# Mutating a nanobody against a RadC-like JAB domain

The target is a RadC-like JAB domain-containing protein from Lactobacillaceae.

Target sequence: MRLIPVKQAENILKQVCKPGKNIAIVLLTRKKDRSLKIERSEHLLTVTEQGYRNETKYISFDNHEGKVILRQAFKREFPRSHEVYINSHWHD

Starting nanobody, numbered sequentially rather than by an antibody scheme: QVQLQESGGGLVQAGGSLRLSCAASGGTSSLKFMGWFRQAPGKEREFVAASVKSGGSTYYADSVRGRFTISRDNAKNTVYLEMNSLKPEDTAVYYCAANSRGVFSDKNLDLIPFWGQGTQVTVSS

In silico complex, binder last:
Amino acid sequence: MRLIPVKQAENILKQVCKPGKNIAIVLLTRKKDRSLKIERSEHLLTVTEQGYRNETKYISFDNHEGKVILRQAFKREFPRSHEVYINSHWHD
Amino acid sequence: QVQLQESGGGLVQAGGSLRLSCAASGGTSSLKFMGWFRQAPGKEREFVAASVKSGGSTYYADSVRGRFTISRDNAKNTVYLEMNSLKPEDTAVYYCAANSRGVFSDKNLDLIPFWGQGTQVTVSS
């Protein structure tokens, strides 16, 4: 798990909204009291918030709301973060 | 007016199997997700499994992964839930759910406008 600038995290979230290889990404606040987990499969994006909300959303890639949903979840859980922890794993 | 009709519930011994069906009728051409939730006595309704029409992807709650299989027959607008290796903790009312959006939530059930009446599954020890 490594620390990255919030701008880099935002760019990663933009890319994960596109179809691609299976991946799991976890973002955490520096205090590790809030998190955002993103799981991408071939046709589905799963977004799990833990913190101000505790909720999992399932998003089809033929839905245009995925980018907005991820951005809103990120702003909600990381409103004043300058850096975030990231852990990522590719899955086949 | 989408309508969901469930069937296949019942009483089964632990370790046994059941297959639930949910047939959708009415304006079904816009449905994007169909799936299953369950509610045990005194508990909140929880996500079990979902099937996505586009590409046929399936998704499962961790508690049922490897034991339950969701499948879909698009020609019949029907989803199935094959439940194997059943445990007493699987005892619940199982609800079919559907929506026409490409998004649903395990906690915000307001994103799910269409529900079945529920079918009881009871797993005896």
């Amino acid at each position: 798990m490594r620390l990255i600038p919030v701008k880099q995290a935002e760019n990663i979230l933009k890319q994960v909204c596109k179809p691609g290889k299976n991946i799991a990404i976890v973002l955490l606040t520096r205090k590790k009291d809030r998190s955002l987990k993103i799981e991408r499969s071939e046709h589905l994006l799963t977004v799990t918030e833990q913190g101000y909300r505790n909720e999992t959303k399932y998003i089809s890639f033929d839905n245009h709301e995925g980018k907005v949903i991820l951005r809103q979840a990120f702003k909600r859980e990381f409103p004043r973060s300058h850096e975030v922890y990231i852990n990522s794993h590719w899955h086949d | 007016q989408v309508q969901l009709q469930e069937s296949g519930g019942g009483l089964v011994q632990a370790g046994g199997s059941l297959r639930l069906s949910c047939a959708a009728s009415g304006g079904t051409s816009s449905l994007k997700f169909m799936g299953w939730f369950r509610q045990a006595p005194g508990k909140e309704r929880e996500f079990v499994a979902a099937s996505v029409k586009s590409g046929g992807s399936t998704y499962y709650a961790d508690s049922v992964r490897g034991r339950f299989t969701i499948s879909r027959d698009n020609a019949k607008n029907t989803v199935y839930l094959e439940m194997n290796s059943l445990k007493p903790e699987d005892t619940a009312v199982y609800y079919c759910a559907a929506n026409s959006r490409g998004v649903f939530s395990d906690k915000n059930l307001d994103l799910i406008p269409f529900w079945g009446q529920g079918t009881q599954v009871t797993v005896s020890s």

All structures and binding effects here are predicted by computation, not measured in a laboratory.

## L109I

Problem: Leu109, in the nanobody's CDR3 loop, makes no steady contact with the target. What happens when it becomes isoleucine?

Solution: Predicted binding is about the same. Ile109 also stays off the target, which may explain the tolerance. The starting design remains the reference, the best design so far.

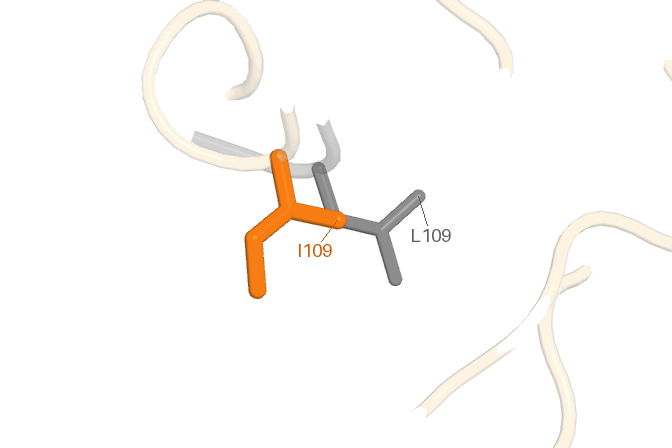
Close-up of L109I, with the old side chain gray and the new one orange; target residues, blue in these views, are too distant to appear here. These views use one predicted model apiece and draw its polar contacts as dashes; the text follows the consensus of the predictions, so the two can differ.

## F33M

Problem: Phe33 in CDR1 rests against the target's Leu44. How does a flexible methionine compare with the ring?

Solution: The calculation favors it, and F33M becomes the reference. Met33 only grazes the target's Tyr58 and Ser60. The nanobody's Lys32 gains a hydrogen bond to the backbone of target Asp62, while its Val103 loses contact with target Ile59 and Ile69. The benefit may come from how the surrounding loops settle.

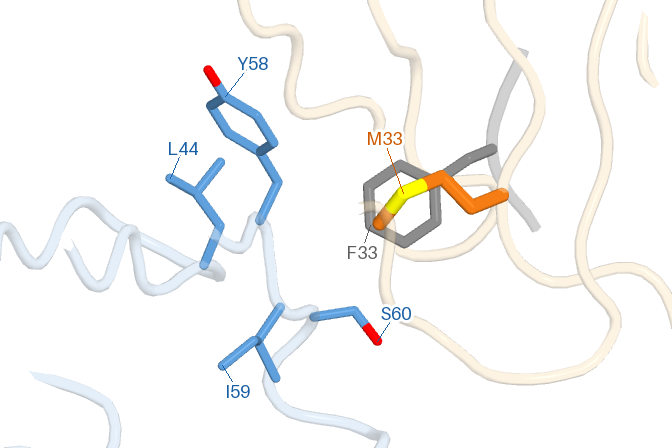
F33M with target Leu44, Tyr58, Ile59 and Ser60.

## F104Y

Problem: Phe104 in CDR3 forms a backbone-to-backbone hydrogen bond with the target's Tyr58 and packs against it. What does adding a hydroxyl do?

Solution: The result is a large predicted loss. Tyr104 keeps both interactions, though the nanobody's Ser105 stops packing on target Glu55. The contacts do little to explain so large a drop; the site may suit a wholly nonpolar ring.

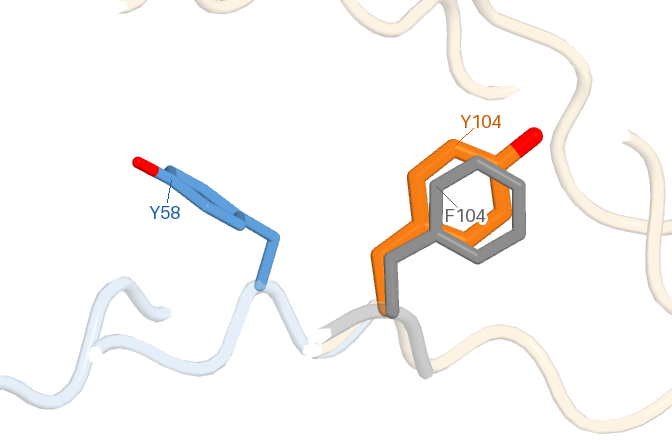
F104Y with target Tyr58.

## Y59F

Problem: Tyr59 in CDR2 lies against the target's Leu44 and Tyr58. Does removing its hydroxyl matter?

Solution: The prediction is essentially unchanged, so the reference stays. Phe59 keeps the Leu44 contact but not the one with Tyr58. Elsewhere, the nanobody's Val103 regains target Ile59 and its Lys32 loses the bond to target Asp62, changes that may offset each other.

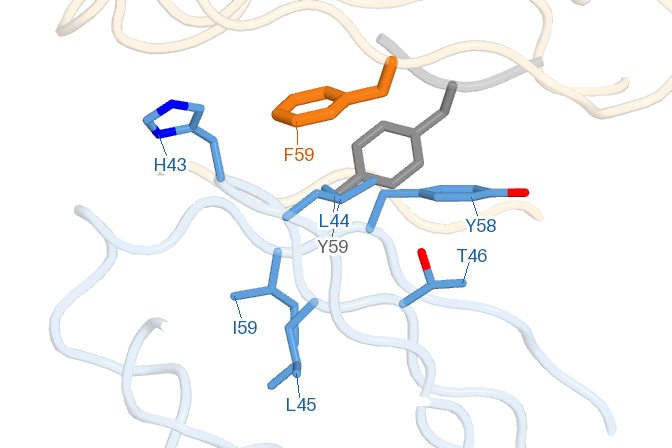
Y59F with target residues including Leu44, Tyr58 and Ile59.

## S105E

Problem: Ser105 in CDR3 hydrogen-bonds to the target's Glu55 and packs against it. How does glutamate fare here?

Solution: It is strongly disfavored by the calculation. Glu105 loses both interactions and leans on target Lys57 instead. A carboxylate cannot donate serine's hydrogen bond, and it may also be repelled by Glu55.

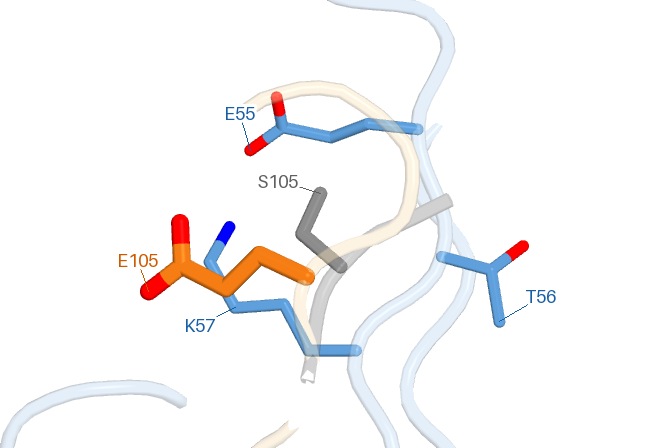
S105E with target Glu55, Thr56 and Lys57.

## L111I

Problem: Leu111 in CDR3 only brushes the target's Lys57. What follows from moving its branch point closer to the backbone, as in isoleucine?

Solution: A predicted gain follows, making F33M+L111I the reference. Ile111 has no steady target contact, so the interface offers no direct explanation. It may help support the shape of CDR3.

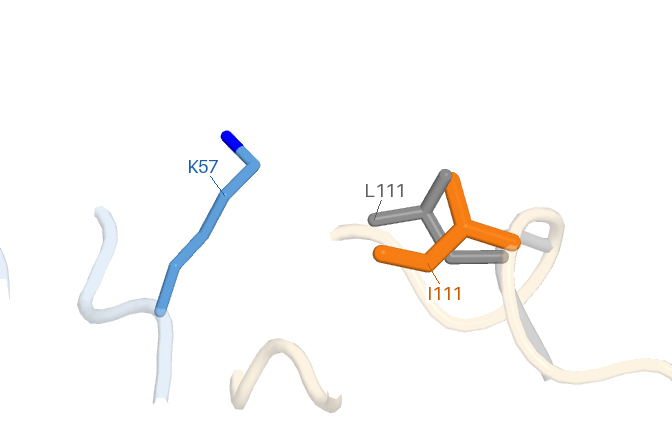
L111I with target Lys57.

## G102D

Problem: Gly102 in CDR3 hydrogen-bonds through its backbone to the target's Ser60. What is the effect of giving it an acidic side chain?

Solution: The calculation shows a large loss. Asp102 keeps the bond between the backbones and packs on Ser60, but the nanobody's Lys32 and Arg101 lose hydrogen bonds to target Asp62 and Asn63, respectively. Glycine's small size or flexibility probably matters, and negative charge near Asp62 may add to the cost.

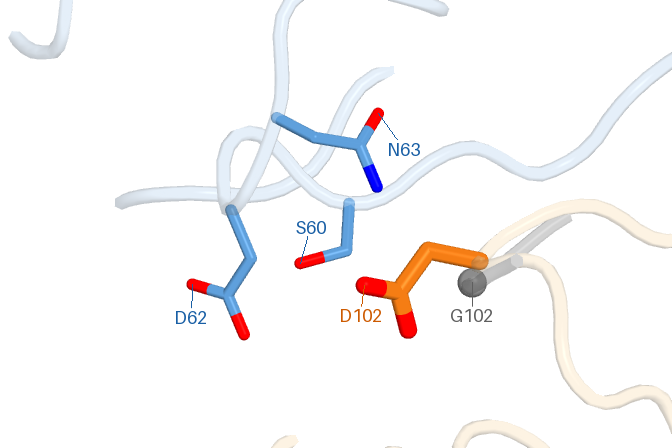
G102D with target Ser60, Asp62 and Asn63.

## S105N

Problem: The nanobody's Ser105 touches and hydrogen-bonds to target Glu55. How does asparagine, polar but neutral, compare?

Solution: This variant is heavily disfavored in the prediction. Like glutamate, Asn105 gives up Glu55 for target Lys57, and the nanobody's Lys32 and Arg101 lose their bonds to target Asp62 and Asn63. Asparagine can donate hydrogen bonds, so serine's short reach and geometry appear to matter.

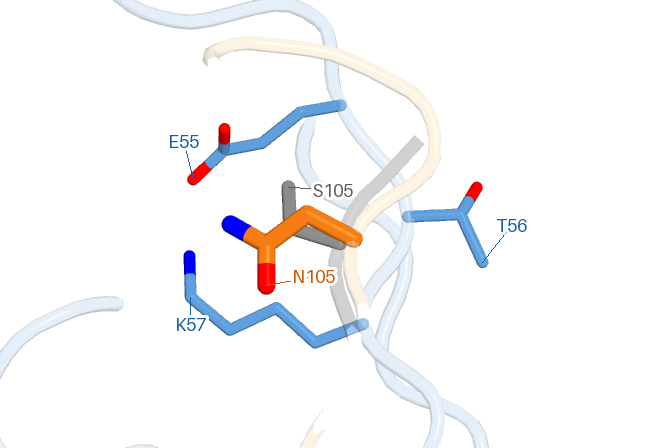
S105N with target Glu55, Thr56 and Lys57.

## S54A

Problem: Ser54 in CDR2 sits at the edge of contact with the target's His43 and Asp62. What changes when alanine replaces it?

Solution: Predicted binding holds level, and the mutation is not carried forward. Ala54 skims the same residues, suggesting that the hydroxyl contributes little.

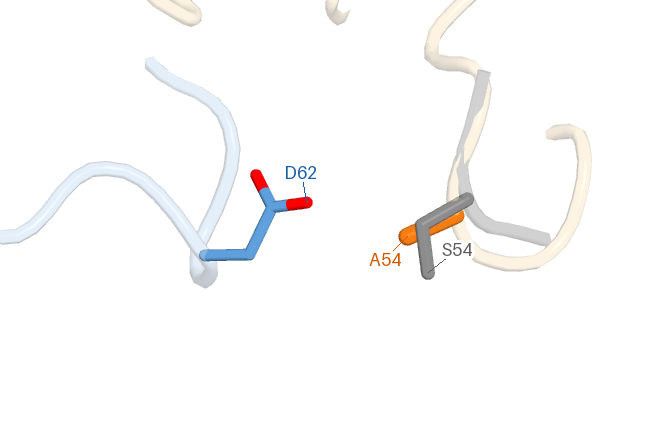
S54A with target Asp62.

## F104Q

Problem: The nanobody's Phe104 meets target Tyr58 through both packing and a backbone hydrogen bond. How does glutamine do in its place?

Solution: Predicted binding falls sharply. Gln104 keeps the backbone bond but loses the packing, and new contacts from the nanobody's Met33 and Val103 do not compensate. Together with F104Y, this suggests a preference for a nonpolar ring.

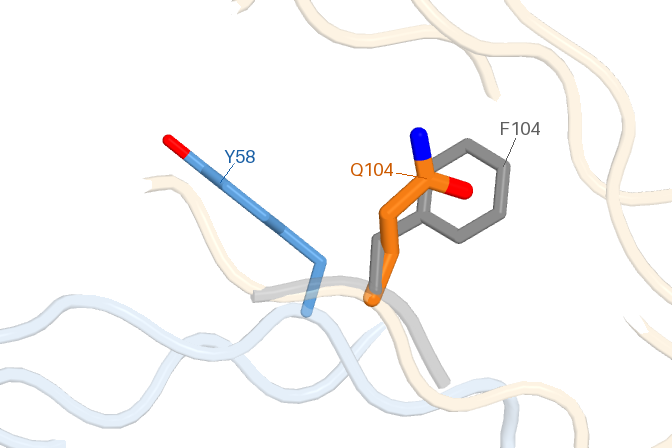
F104Q with target Tyr58.

## K107T

Problem: Lys107 in CDR3 packs against the target's Glu55. What does a shorter, uncharged threonine do?

Solution: It brings a predicted loss. Thr107 hardly reaches target Asn54 and Glu55. Lysine's length, and perhaps its positive charge beside an acid, seems a better match.

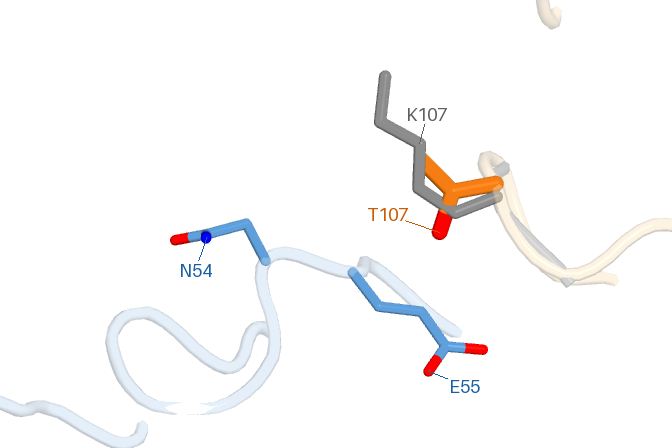
K107T with target Asn54 and Glu55.

## R101Y

Problem: Arg101 in CDR3 forms a salt bridge with the target's Glu65, and its backbone hydrogen-bonds to target Asn63. How does tyrosine compare?

Solution: The calculation strongly disfavors the swap. Tyr101 retains the bond to Asn63, but a neutral ring cannot form the salt bridge. Losing that charge pair is the likely cause.

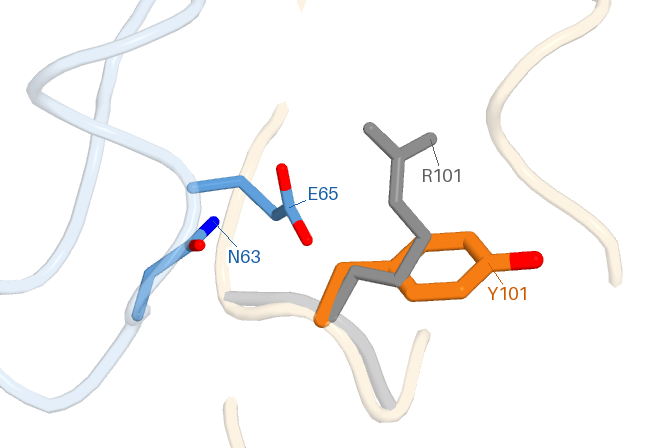
R101Y with target Asn63 and Glu65.

## Y59F on F33M+L111I

Problem: In the current reference, the nanobody's Tyr59 packs on target Leu44. What does phenylalanine do now that L111I is present?

Solution: This time there is a predicted gain, and the reference becomes F33M+Y59F+L111I. Phe59 packs on target Leu44, Tyr58 and Ile59. The nanobody's Ser57 also reaches Leu44, and its Arg101 packs on target Glu65 while losing the bond to Asn63. The ring may sit better on this hydrophobic patch without its hydroxyl, although the earlier neutral result suggests that the benefit depends on context.

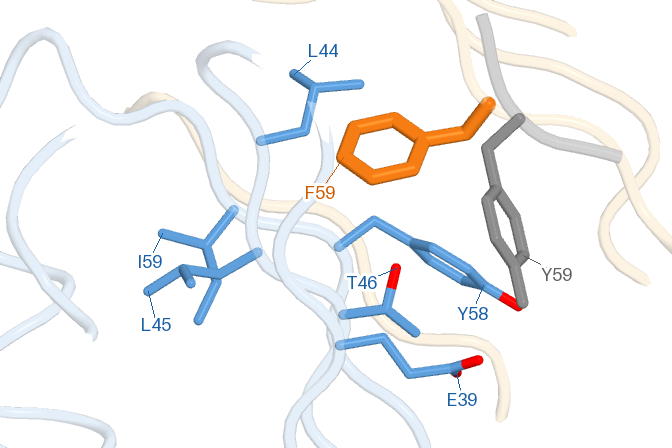
Y59F with target residues including Leu44, Tyr58 and Ile59.

## S105I

Problem: The nanobody's Ser105 still packs on and hydrogen-bonds to target Glu55. What happens with a hydrophobic isoleucine?

Solution: A large loss is predicted. Ile105 packs on target Glu55 and Lys57 but cannot make the hydrogen bond, and the nanobody's Val103 loses its Lys57 contact. Every replacement for Ser105 is bulkier and lacks that bond, which points to a need for a small donor.

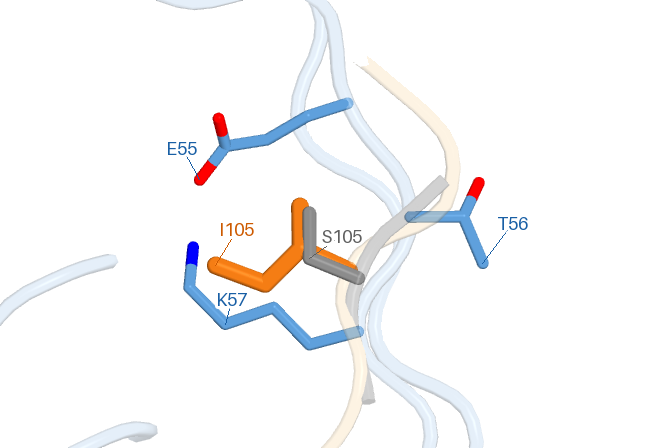
S105I with target Glu55, Thr56 and Lys57.

## G102K

Problem: The nanobody's Gly102 pairs its backbone with that of target Ser60. How does a positively charged lysine fare here?

Solution: Lysine is disfavored by the calculation. It keeps the backbone bond, packs on target Ser60 and Asp62, and even forms a salt bridge with Asp62. These additions apparently do not repay the loss of glycine's compactness or flexibility.

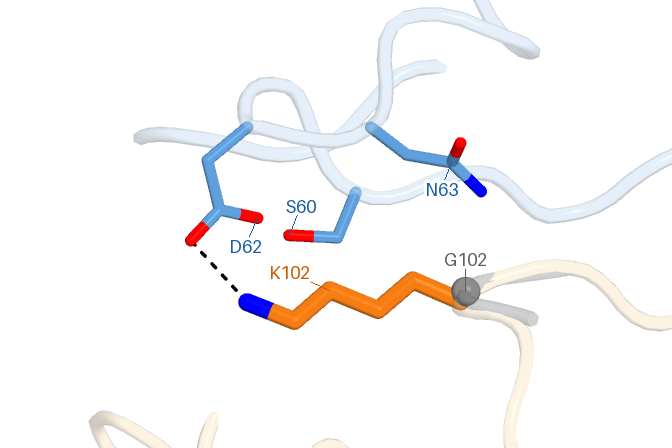
G102K with target Ser60, Asp62 and Asn63.

## G102P

Problem: Gly102 is a flexible point in CDR3, bonded to the backbone of target Ser60. What does a rigid proline do?

Solution: The outcome is a predicted loss. Pro102 preserves the bond and adds packing on target Glu65. Acidic, basic and rigid replacements all keep that bond yet fall behind, so the loop probably prefers having no side chain here.

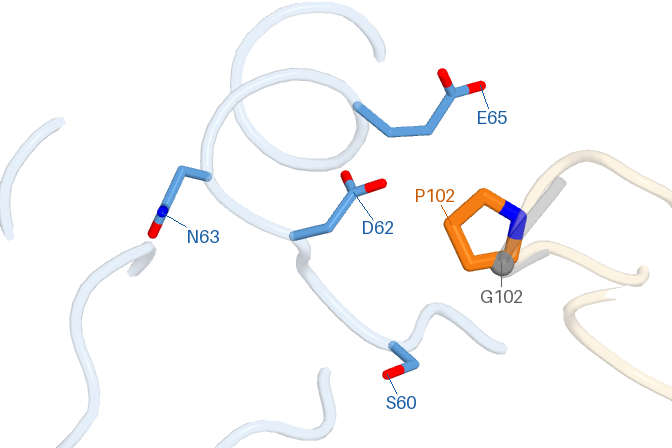
G102P with target Ser60, Asp62, Asn63 and Glu65.

## F104Y on F33M+Y59F+L111I

Problem: In this reference, the nanobody's Phe104 holds target Tyr58 through the backbone bond alone. How does tyrosine fare in this setting?

Solution: It is again strongly disfavored in the calculation. Tyr104 keeps the bond and adds packing on Tyr58, while the nanobody's Arg101 stops packing on target Glu65. Contact with Tyr58 therefore does not explain phenylalanine's advantage; the extra hydroxyl may be hard to accommodate.

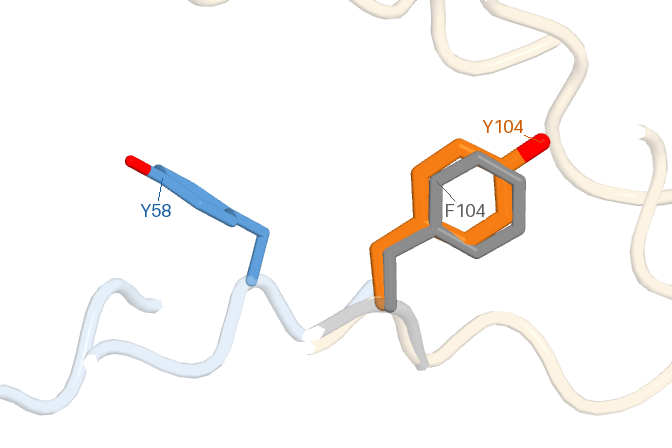
F104Y in the later reference, with target Tyr58.

## K32T

Problem: Lys32 in CDR1 now only grazes the target's Asp62 and Asn63. What is the effect of threonine?

Solution: The calculation finds no appreciable difference, and the reference stands. Thr32 just brushes Asp62, consistent with a peripheral role for this position.

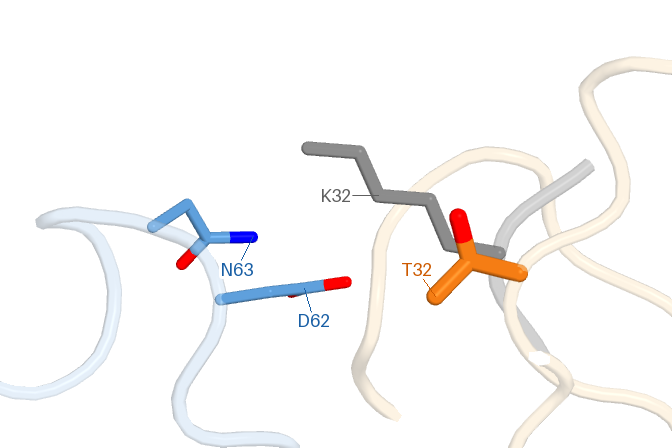
K32T with target Asp62 and Asn63.

## The final design

The best design is F33M+Y59F+L111I, a large predicted gain over the start, with a confidently modelled interface.

Final sequence: QVQLQESGGGLVQAGGSLRLSCAASGGTSSLKMMGWFRQAPGKEREFVAASVKSGGSTFYADSVRGRFTISRDNAKNTVYLEMNSLKPEDTAVYYCAANSRGVFSDKNLDIIPFWGQGTQVTVSS

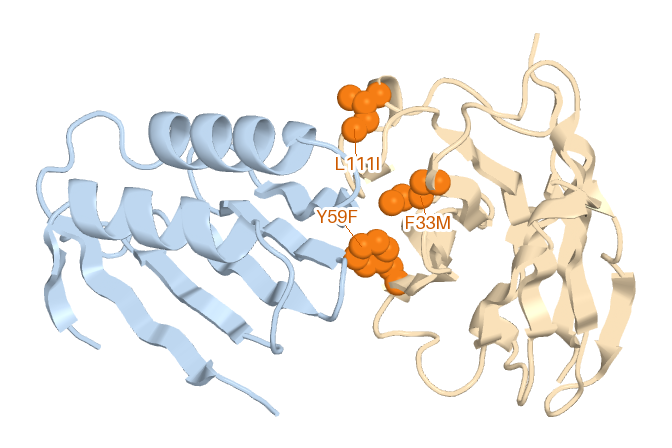
The final complex, with the target pale blue, the nanobody pale orange and the side chains that differ from the start as orange spheres.

## What this target wants from a binder

The predictions favor a CDR3 that runs along a target strand, with the backbones of nanobody Gly102, Phe104 and Asp106 hydrogen-bonded to those of target Ser60, Tyr58 and Thr56. Along this stretch, they prefer glycine at 102 and a nonpolar aromatic ring at 104. The nanobody's Val103 adds packing on target Lys57 and Ile69, though no variant tests it.

Acidic target residues flank this stretch. The calculation favors a positive side chain at nanobody position 101 to pair with target Glu65. For target Glu55, it favors a small hydroxyl at 105 and a long, basic side chain at 107.

Beside CDR3, the preferred partner for target Leu44, Tyr58 and Ile59 is phenylalanine at nanobody position 59, at least with Ile111 present. Met33 and Ile111 are favored despite little direct contact, while positions 32, 54 and 109 tolerate the mutations tried.

The predictions argue against adding a side chain at nanobody position 102, adding polarity at 104, enlarging Ser105, or replacing Arg101 or Lys107 with neutral residues. Extra contacts, even a new salt bridge, do not by themselves bring a predicted gain.